# Mutations in a nanobody against a MarR family regulator

The target is a MarR family EPS-associated transcriptional regulator from a Gammaproteobacteria bacterium.

Target sequence: MNDKTKIDIETKFKVLDVISKSDISNQRSIADQTKFSLGKVNYVVNQLIEVGFLKFENFKNAKNKKNYAYILTPSGLSEKLKITQSFIERKEKEYEALKTEIEALKAEEDKNNLF

Starting nanobody, numbered sequentially along the chain: QVQLVESGGGLVQAGGSLRLSCAASGRTSGIVLGGWFRQAPGKEREFVAVVVVENGDTDYAHSVKGRFTISRDNAKNTVYLQMNSLKPEDTAVYYCAVVKEIRPGRYEEYWGQGTQVTVSS

The predicted pose of the binder on its target:
């Protein structure tokens, strides 16, 4: 019931994480930091707003100038918190699998290239 | 910045109750969210419960709804988890977490060290 987005967990985490750590988040800055296209960012952000994880809001910065940014809602903060450890563990497993595969390929190359 | 200390864990028989406490100290202004997570051996850390500081709204993992209650004492900067009708599958290390707004739109997460809860059959 809770995850009605069509967005994979990695993409969701990356966007929520960037927004939670940025002073001012707009779609271009999110795209730059995540390495996603601007079109993908626009889609993801709109989906996250739809499910209530983000809102678009104005506020004044340190120079007392109005700015508009995406901000995590309490639900969005909770969602990011829920998935952070899961994301890290999945990435660690991917890294170890890749490391093992590379080591196996190097071992075969050494057998085939003996001089 | 923020230190979290969990307490109240221990060994309890199935069907019993425990109350976990998470005391926040240090620079605690700006905390907007408190929560509990748990991790059983060999499993990923999972969400248990969360409370929103501003309005008291709560949410729970399906597996604990109706049995666990999260609450907060604003005066003590303490988040509680009342655990009733405990089952052996509730056995885990329970972690407290809070989220603090350090500037408009910017958040930091803080985690406790964890407290062991063991439910025997």
């Amino acid at each position: 019931m809770n995850d009605k987005t069509k967005i994979d967990i990695e993409t969701k985490f990356k966007v929520l994480d960037v927004i939670s750590k940025s002073d001012i988040s707009n779609q271009r800055s999110i795209a730059d930091q995540t390495k996603f296209s601007l079109g993908k960012v626009n889609y993801v952000v709109n989906q996250l707003i739809e499910v209530g994880f983000l809102k678009f809001e104005n506020f004044k910065n340190a120079k007392n100038k109005k700015n508009y940014a995406y901000i995590l809602t309490p639900s969005g903060l909770s969602e990011k918190l829920k998935i952070t450890q899961s994301f890290i563990e999945r990435k660690e497993k991917e890294y170890e699998a890749l490391k093992t595969e590379i080591e196996a390929l190097k071992a075969e190359e050494d057998k085939n290239n003996l001089f | 910045q923020v230190q979290l200390v969990e307490s109240g864990g221990g060994l309890v028989q199935a069907g019993g109750s425990l109350r976990l406490s998470c005391a926040a100290s240090g620079r605690t202004s700006g905390i907007v969210l408190g929560g509990w997570f748990r991790q059983a051996p060999g499993k990923e850390r999972e969400f248990v419960a969360v409370v929103v500081v501003e309005n008291g709204d709560t949410d729970y993992a399906h597996s604990v709804k109706g049995r666990f209650t999260i609450s907060r004492d604003n005066a003590k900067n303490t988040v509680y988890l009342q655990m009733n009708s405990l089952k052996p599958e509730d056995t885990a290390v329970y972690y407290c977490a809070v989220v603090k707004e350090i500037r408009p739109g910017r958040y930091e997460e803080y985690w406790g060290q964890g407290t062991q809860v063991t439910v025997s059959s």

Every structure and every outcome described here is a computational prediction rather than a measurement.

## Step 1: Tyr107 to Gln

The starting nanobody is the first incumbent, the best design so far. Its Tyr107, in CDR3, lies against target Ser20 and Leu77 and forms a backbone-to-backbone hydrogen bond with Ser20. Changing it to Gln has a negative predicted effect, and the mutation is dropped. The variant cannot be placed reliably on the target. A polar amide probably makes a poor substitute for a ring beside a leucine.

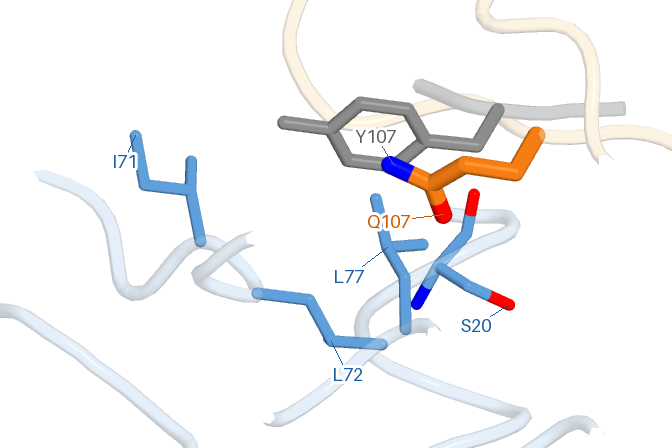
Tyr107 to Gln near target Ser20, Ile71, Leu72 and Leu77, with the old side chain gray, the new one orange and target residues blue. Throughout, dashed lines are the polar contacts of just the one model drawn; the description keeps to bonds found in a majority of the models.

## Step 2: Val52 to Leu

Val52 in CDR2 rests on target Pro74. With Leu here, predicted binding is stronger, and the variant becomes the incumbent.

Leu52 touches both Pro74 and Ser75, so its extra reach is a likely benefit. The nanobody also repositions. Its Val32 meets Pro74 and its Phe47 meets Leu81, while framework contacts with target Lys82, Gln85 and Glu89 are lost. Binder Asp59 ends up near the like-charged target Glu79.

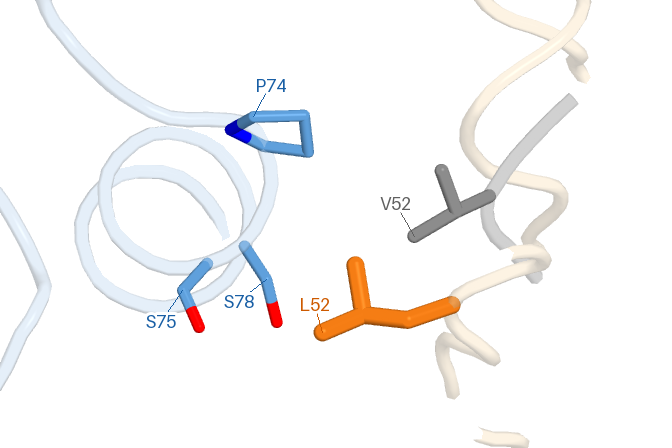
Val52 to Leu, with target Pro74, Ser75 and Ser78.

## Step 3: Tyr107 to Phe

In the new pose, binder Tyr107 contacts target Leu72, Pro74 and Leu77 and hydrogen-bonds to the Leu72 backbone. Phe leaves predicted binding essentially unchanged, so Tyr stays. The ring keeps all three neighbors without the hydrogen bond, suggesting that nonpolar contact matters more here than the hydroxyl.

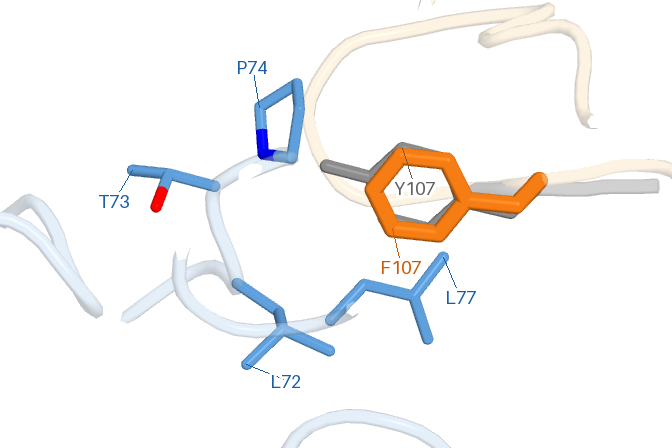
Tyr107 to Phe, with target Leu72, Thr73, Pro74 and Leu77.

## Step 4: Arg106 to Met

Arg106 in CDR3 forms a salt bridge with target Asp23 and a hydrogen bond to the Ser22 backbone. Predicted binding is weaker with Met, and the incumbent stands.

Met106 lies along target Lys21, Ser22 and Asp23 but makes neither polar interaction. The pose moves, separating binder Val32 from Pro74 and Leu52 from Ser75. This polar loop of the target seems to want a charged hydrogen-bond donor.

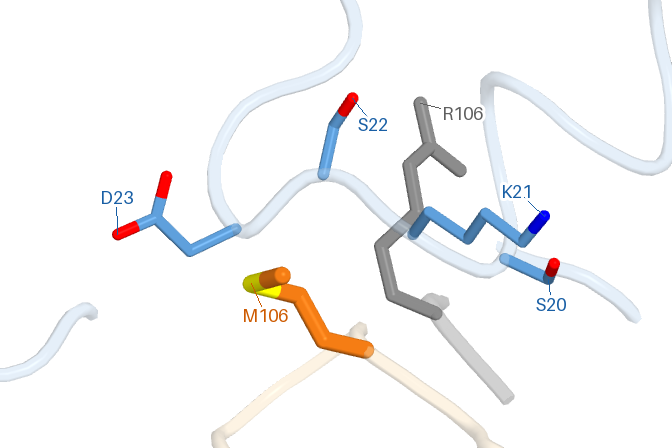
Arg106 to Met beside target Ser20, Lys21, Ser22 and Asp23, with the old binder laid onto the new pose.

## Step 5: Val50 to Arg

Val50 in CDR2 only grazes target Ser78. The predicted effect of Arg is positive, and this design takes over as the incumbent.

Arg50 lies against Ser78 and hydrogen-bonds to it, although binder Phe47 loses Leu81 and binder Glu44 approaches target Glu92. The longer side chain probably fills space that Val leaves open. Its charge may also ease the repulsion between binder Asp59 and target Glu79.

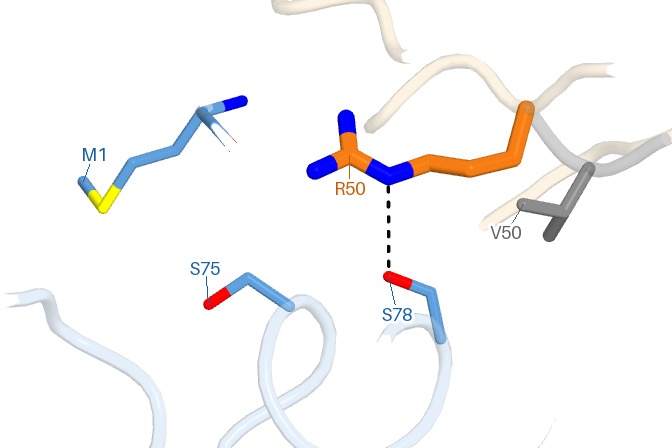
Val50 to Arg, with target Met1, Ser75 and Ser78.

## Step 6: Glu109 to Asp

Glu109 in CDR3 has only marginal contact with target Leu77 and Leu81. Shortening it to Asp reduces predicted binding, so Glu is retained.

Asp109 gains a salt bridge with target Lys80 and contact with Leu81, but in a shifted pose that takes binder Val32 off Pro74. The rearrangement may cost more than the salt bridge returns, though the contacts alone do not settle this.

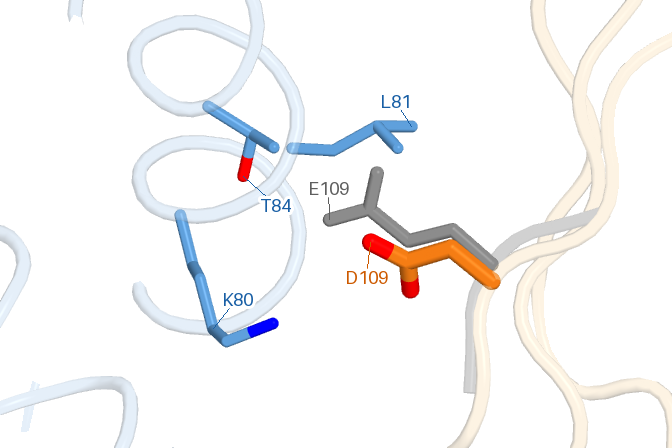
Glu109 to Asp beside target Lys80, Leu81 and Thr84, with the old binder laid onto the new pose.

## Step 7: Tyr107 to Phe

With Arg50 now present, binder Tyr107 still touches target Leu72, Pro74 and Leu77 and bonds to the Leu72 backbone. The predicted effect of Phe is neutral, and the incumbent remains. As in step 3, the three nonpolar contacts survive and the hydroxyl appears dispensable.

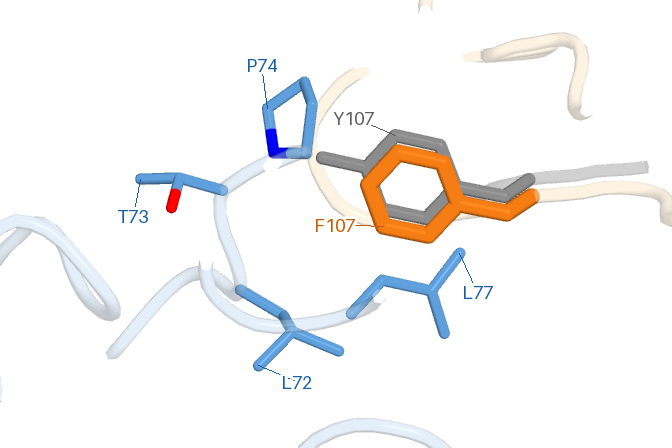
Tyr107 to Phe, shown against target Leu72, Thr73, Pro74 and Leu77.

## Step 8: Glu101 to Lys

Glu101 in CDR3 just brushes target Pro74. Reversing its charge with Lys makes predicted binding much weaker, and the mutation is discarded.

Lys101 finds no lasting partner on the target. The nanobody shifts, regaining some framework contacts of the starting design while Val32 leaves Pro74. Direct contacts do not explain so large a loss. One possibility is that Glu101 helps shape CDR3, which also carries Lys100, Arg103 and Arg106.

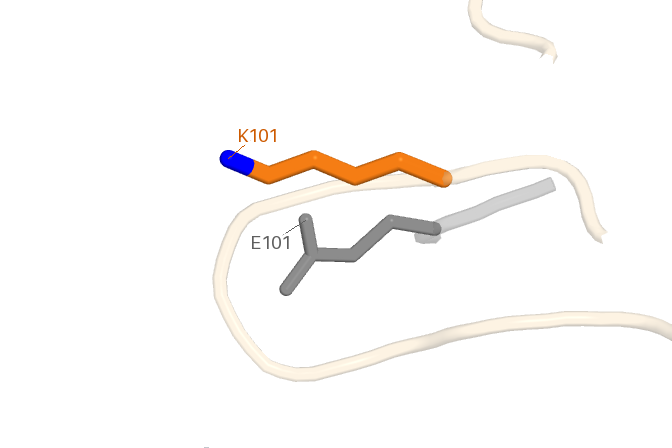
Glu101 to Lys, with the old binder laid onto the new pose and no target residue close enough to draw.

## Step 9: Leu52 to Ile

Binder Leu52 spans target Pro74 and Ser75. Its isomer Ile gives weaker predicted binding and is not kept. Ile52 holds Pro74 but loses Ser75. Like Val, Ile branches at the beta carbon, which suggests that shape matters here as well as hydrophobicity.

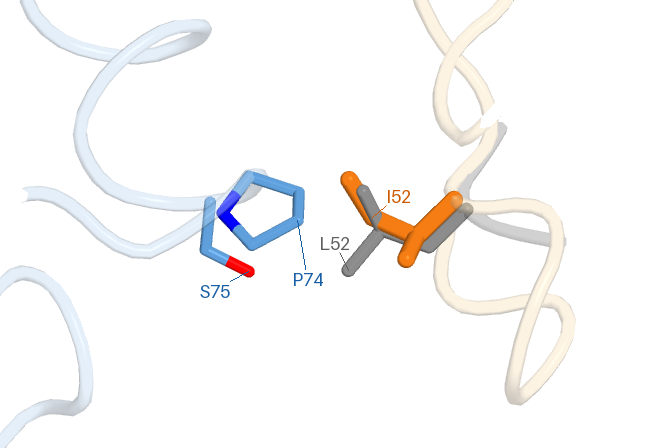
Leu52 to Ile, with target Pro74 and Ser75.

## Step 10: Arg50 to Tyr

Binder Arg50 touches and hydrogen-bonds to target Ser78. Tyr has a strongly negative predicted effect, so Arg stays.

Tyr50 preserves both interactions, and binder Asp59 even moves away from target Glu79, so the contacts do not account for the drop. A hydrogen bond to Ser78 appears insufficient, and the charge or flexibility of Arg may be what counts.

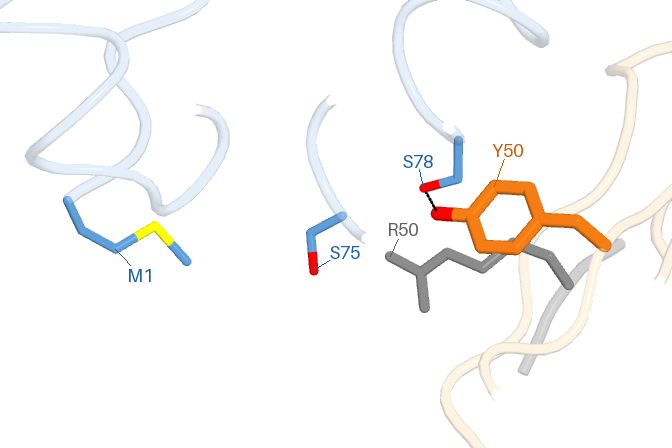
Arg50 to Tyr, with target Met1, Ser75 and Ser78.

## Step 11: Arg50 to Glu

The same binder Arg50, hydrogen-bonded to target Ser78, now becomes Glu. Predicted binding is greatly reduced, and the incumbent holds.

No dependable binding orientation emerges. Another carboxylate in the region of binder Asp59 and target Glu79 would plausibly add repulsion. A preference for positive charge fits the results for Val, Tyr and Glu alike.

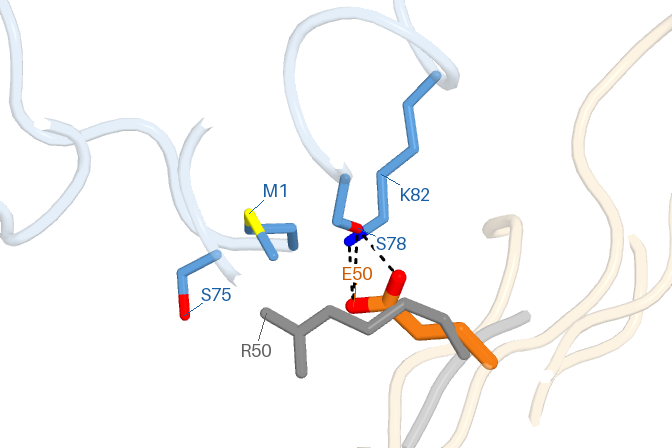
Arg50 to Glu, with target Met1, Ser75, Ser78 and Lys82.

## Step 12: Tyr107 to Met

Binder Tyr107 covers target Leu72, Pro74 and Leu77, with its hydrogen bond to the Leu72 backbone. With Met, predicted binding is about the same, and Tyr is kept.

Met107 contacts Thr73, Pro74 and Leu77, while neighboring binder Arg106 loses its bond to the Ser22 backbone. The site seems to accept a sizable nonpolar side chain whether or not it is aromatic.

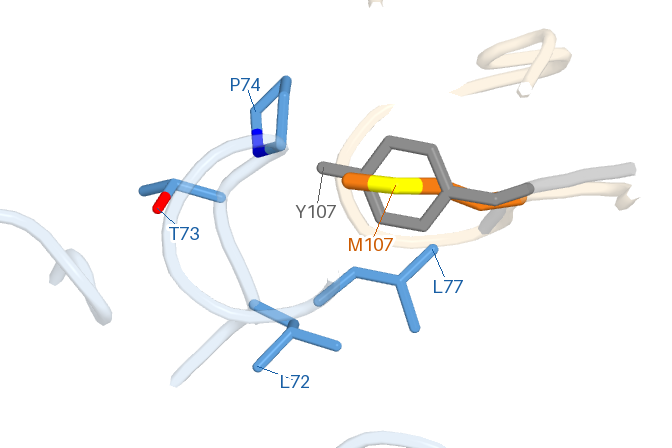
Tyr107 to Met, with target Leu72, Thr73, Pro74 and Leu77.

## Step 13: Val32 to Ile

Val32 in CDR1 sits against target Pro74. The predicted effect of Ile is negative, and Val remains.

In the altered pose, Ile32 only skims target Leu77, and binder Tyr107 also loses Pro74. Binder Arg106 moves its backbone hydrogen bond from Ser22 to Lys21. The added carbon probably disturbs a close fit around the proline.

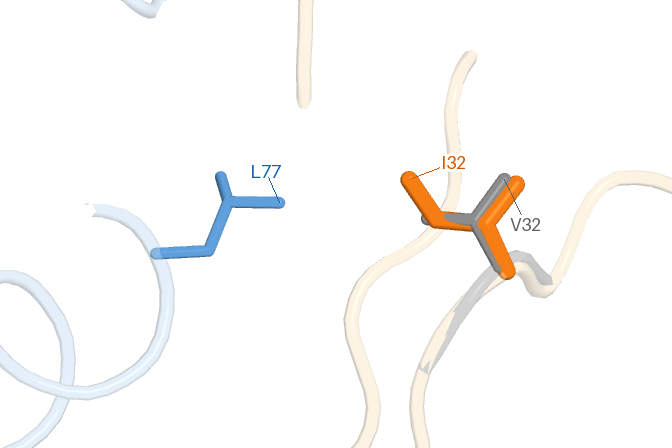
Val32 to Ile beside target Leu77, with the old binder laid onto the new pose.

## Step 14: Tyr107 to Glu

Glu replaces binder Tyr107, the residue lying on target Leu72, Pro74 and Leu77. Predicted binding is far weaker, so the incumbent is unchanged.

As with Gln, the model finds no trustworthy placement. Burying a carboxylate against leucine and proline would cost it its hydration with little in return. Tolerance of Phe and Met, but of neither Gln nor Glu, points to a hydrophobic requirement.

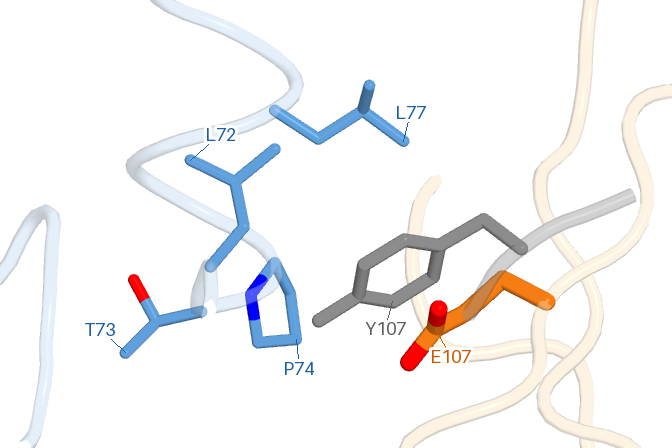
Tyr107 to Glu near target Leu72, Thr73, Pro74 and Leu77, with the variant laid onto the earlier design's pose.

## Step 15: Leu33 to Tyr

Leu33 in CDR1 makes faint contact with target Pro74 and Ser78. Enlarging it to Tyr reduces predicted binding, and the mutation is set aside.

Tyr33 settles on target Leu77 and Leu81 as the nanobody moves. Binder Arg50 reaches Leu81, Phe37 loses it, and Phe47 trades Lys82 for Gln85. The ring may be too bulky here, but this mixture of gains and losses gives no clear cause.

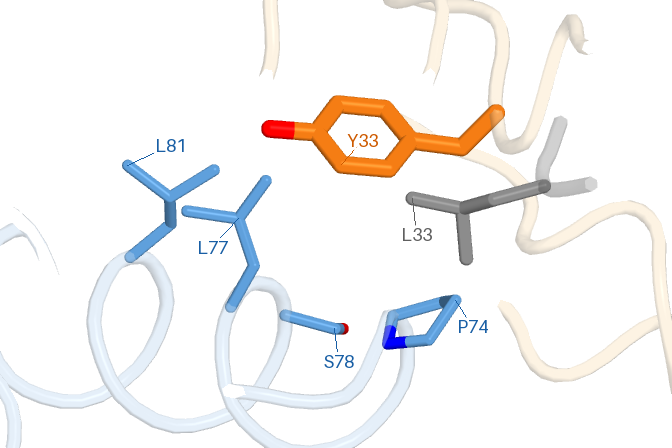
Leu33 to Tyr, with target Pro74, Leu77, Ser78 and Leu81.

## Step 16: Thr58 to Ala

Thr58 in CDR2 lightly touches target Met1. Predicted binding is improved with Ala, making this variant the incumbent.

Ala58 has no persistent target contact, so the benefit is probably indirect. The pose changes: binder Leu33 gains Leu77, Arg50 gains Leu81, and Phe47 moves from Lys82 to Gln85. Binder Phe37 leaves Leu81, and Glu44 moves away from target Glu92. A smaller residue may let the nanobody settle better, but step 15 shows similar changes with the opposite outcome, so they cannot be the whole explanation.

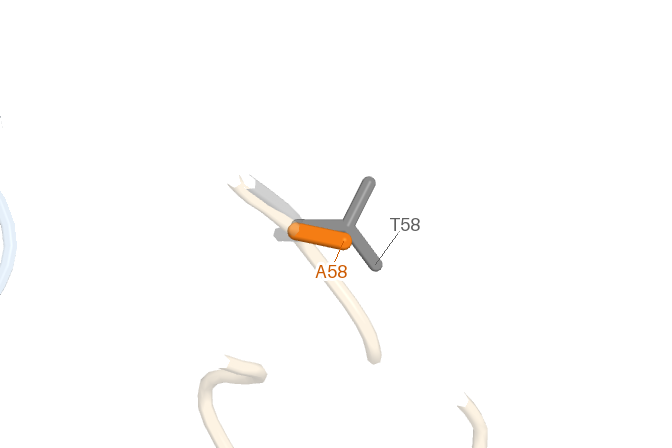
Thr58 to Ala, with the old binder laid onto the new pose and no target residue near enough to draw.

## Step 17: Leu52 to Ile

In the Ala58 incumbent, binder Leu52 still contacts target Pro74 and Ser75. Ile again has a negative predicted effect, and Leu stays. This time Ile52 touches Ser78 instead of either residue. In both backgrounds, the beta-branched isomer appears unable to reproduce the fit of Leu.

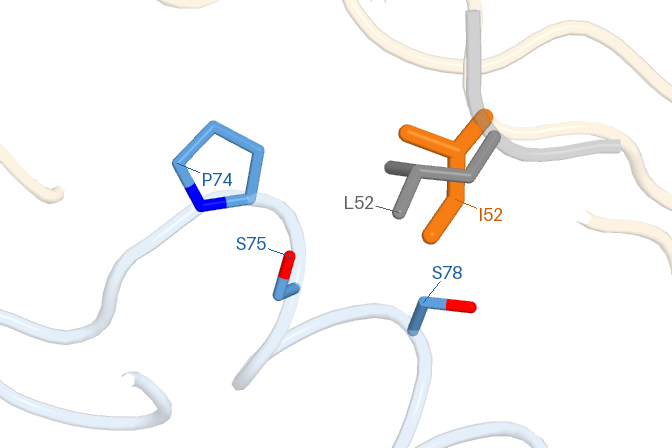
Leu52 to Ile, with target Pro74, Ser75 and Ser78.

## Step 18: Leu52 to Trp

Binder Leu52, on target Pro74 and Ser75, is next replaced by Trp. Predicted binding is sharply reduced, and the incumbent stands.

Trp52 keeps only Pro74. Binder Tyr107 loses that proline and His62 loses its hydrogen bond to target Glu89, despite a new salt bridge between binder Arg103 and target Asp23. The indole is probably too large. Val, Ile and Trp all miss Ser75, which Leu reaches.

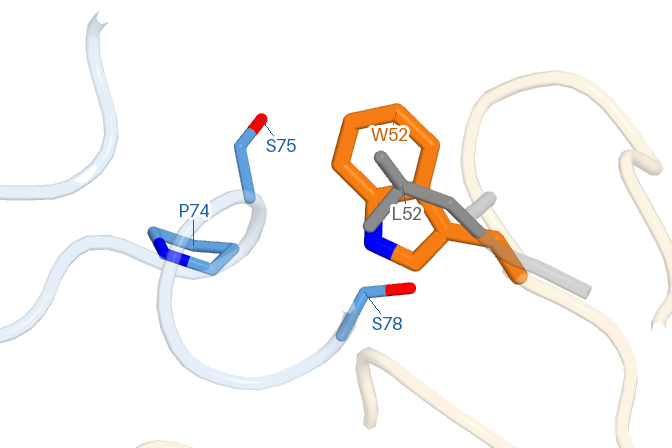
Leu52 to Trp, with target Pro74, Ser75 and Ser78.

## Step 19: Asp57 to Leu

Asp57 in CDR2 hydrogen-bonds to the backbone of target Met1. Leu makes no appreciable difference to predicted binding, so Asp is retained. Leu57 has no stable contact with the target. A bond to a chain terminus, which is often mobile and exposed to water, probably contributes little.

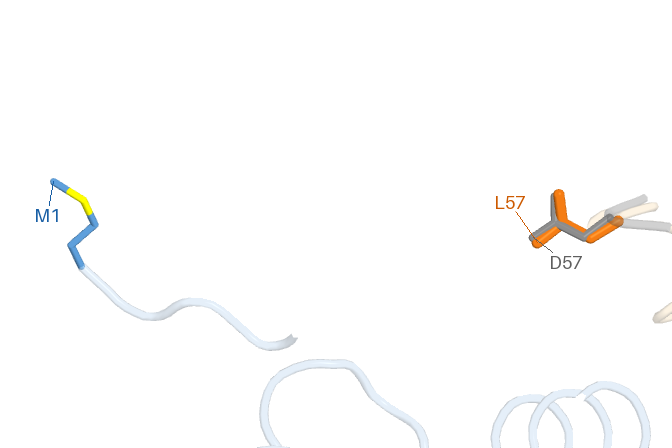
Asp57 to Leu, with target Met1.

## The final design

The best design overall carries Val52 to Leu, Val50 to Arg and Thr58 to Ala, all in CDR2. Its predicted binding is much stronger than that of the starting nanobody, and its interface is modelled with confidence.

Final sequence: QVQLVESGGGLVQAGGSLRLSCAASGRTSGIVLGGWFRQAPGKEREFVARVLVENGDADYAHSVKGRFTISRDNAKNTVYLQMNSLKPEDTAVYYCAVVKEIRPGRYEEYWGQGTQVTVSS

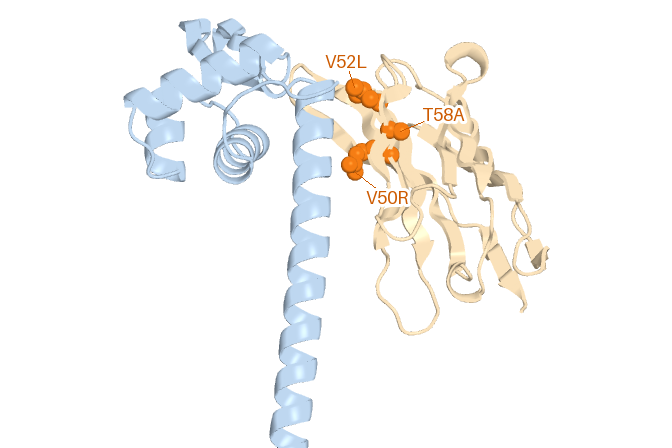
The final complex, with the target pale blue, the binder pale orange and the side chains that differ from the start as orange spheres.

## What the predictions favor

The predictions favor close nonpolar contact around target Pro74 and Leu77. Binder position 107 needs a sizable hydrophobic side chain, with Tyr, Phe and Met all serving and Gln and Glu best avoided. Position 52 prefers Leu, which covers Pro74 and Ser75, over beta-branched residues or Trp. Val32 on Pro74 and Leu33 on Leu77 fare better than the larger replacements tried.

Two arginines are also favored. Arg106 pairs with target Asp23 and bonds to the Ser20 and Ser22 backbones. Arg50 first engages Ser78 but lies against Leu81 in the final model, and it outperforms Val, Tyr and Glu. Farther along that target helix, binder Asp59, Phe47 and His62 meet Lys82, Gln85 and Glu89 respectively, though these positions remain untested.

At the edge of the interface, the predictions prefer Ala to Thr at 58 and accept Asp or Leu at 57. They argue against Lys at 101 and Asp at 109, both of which move the pose and take Val32 off Pro74.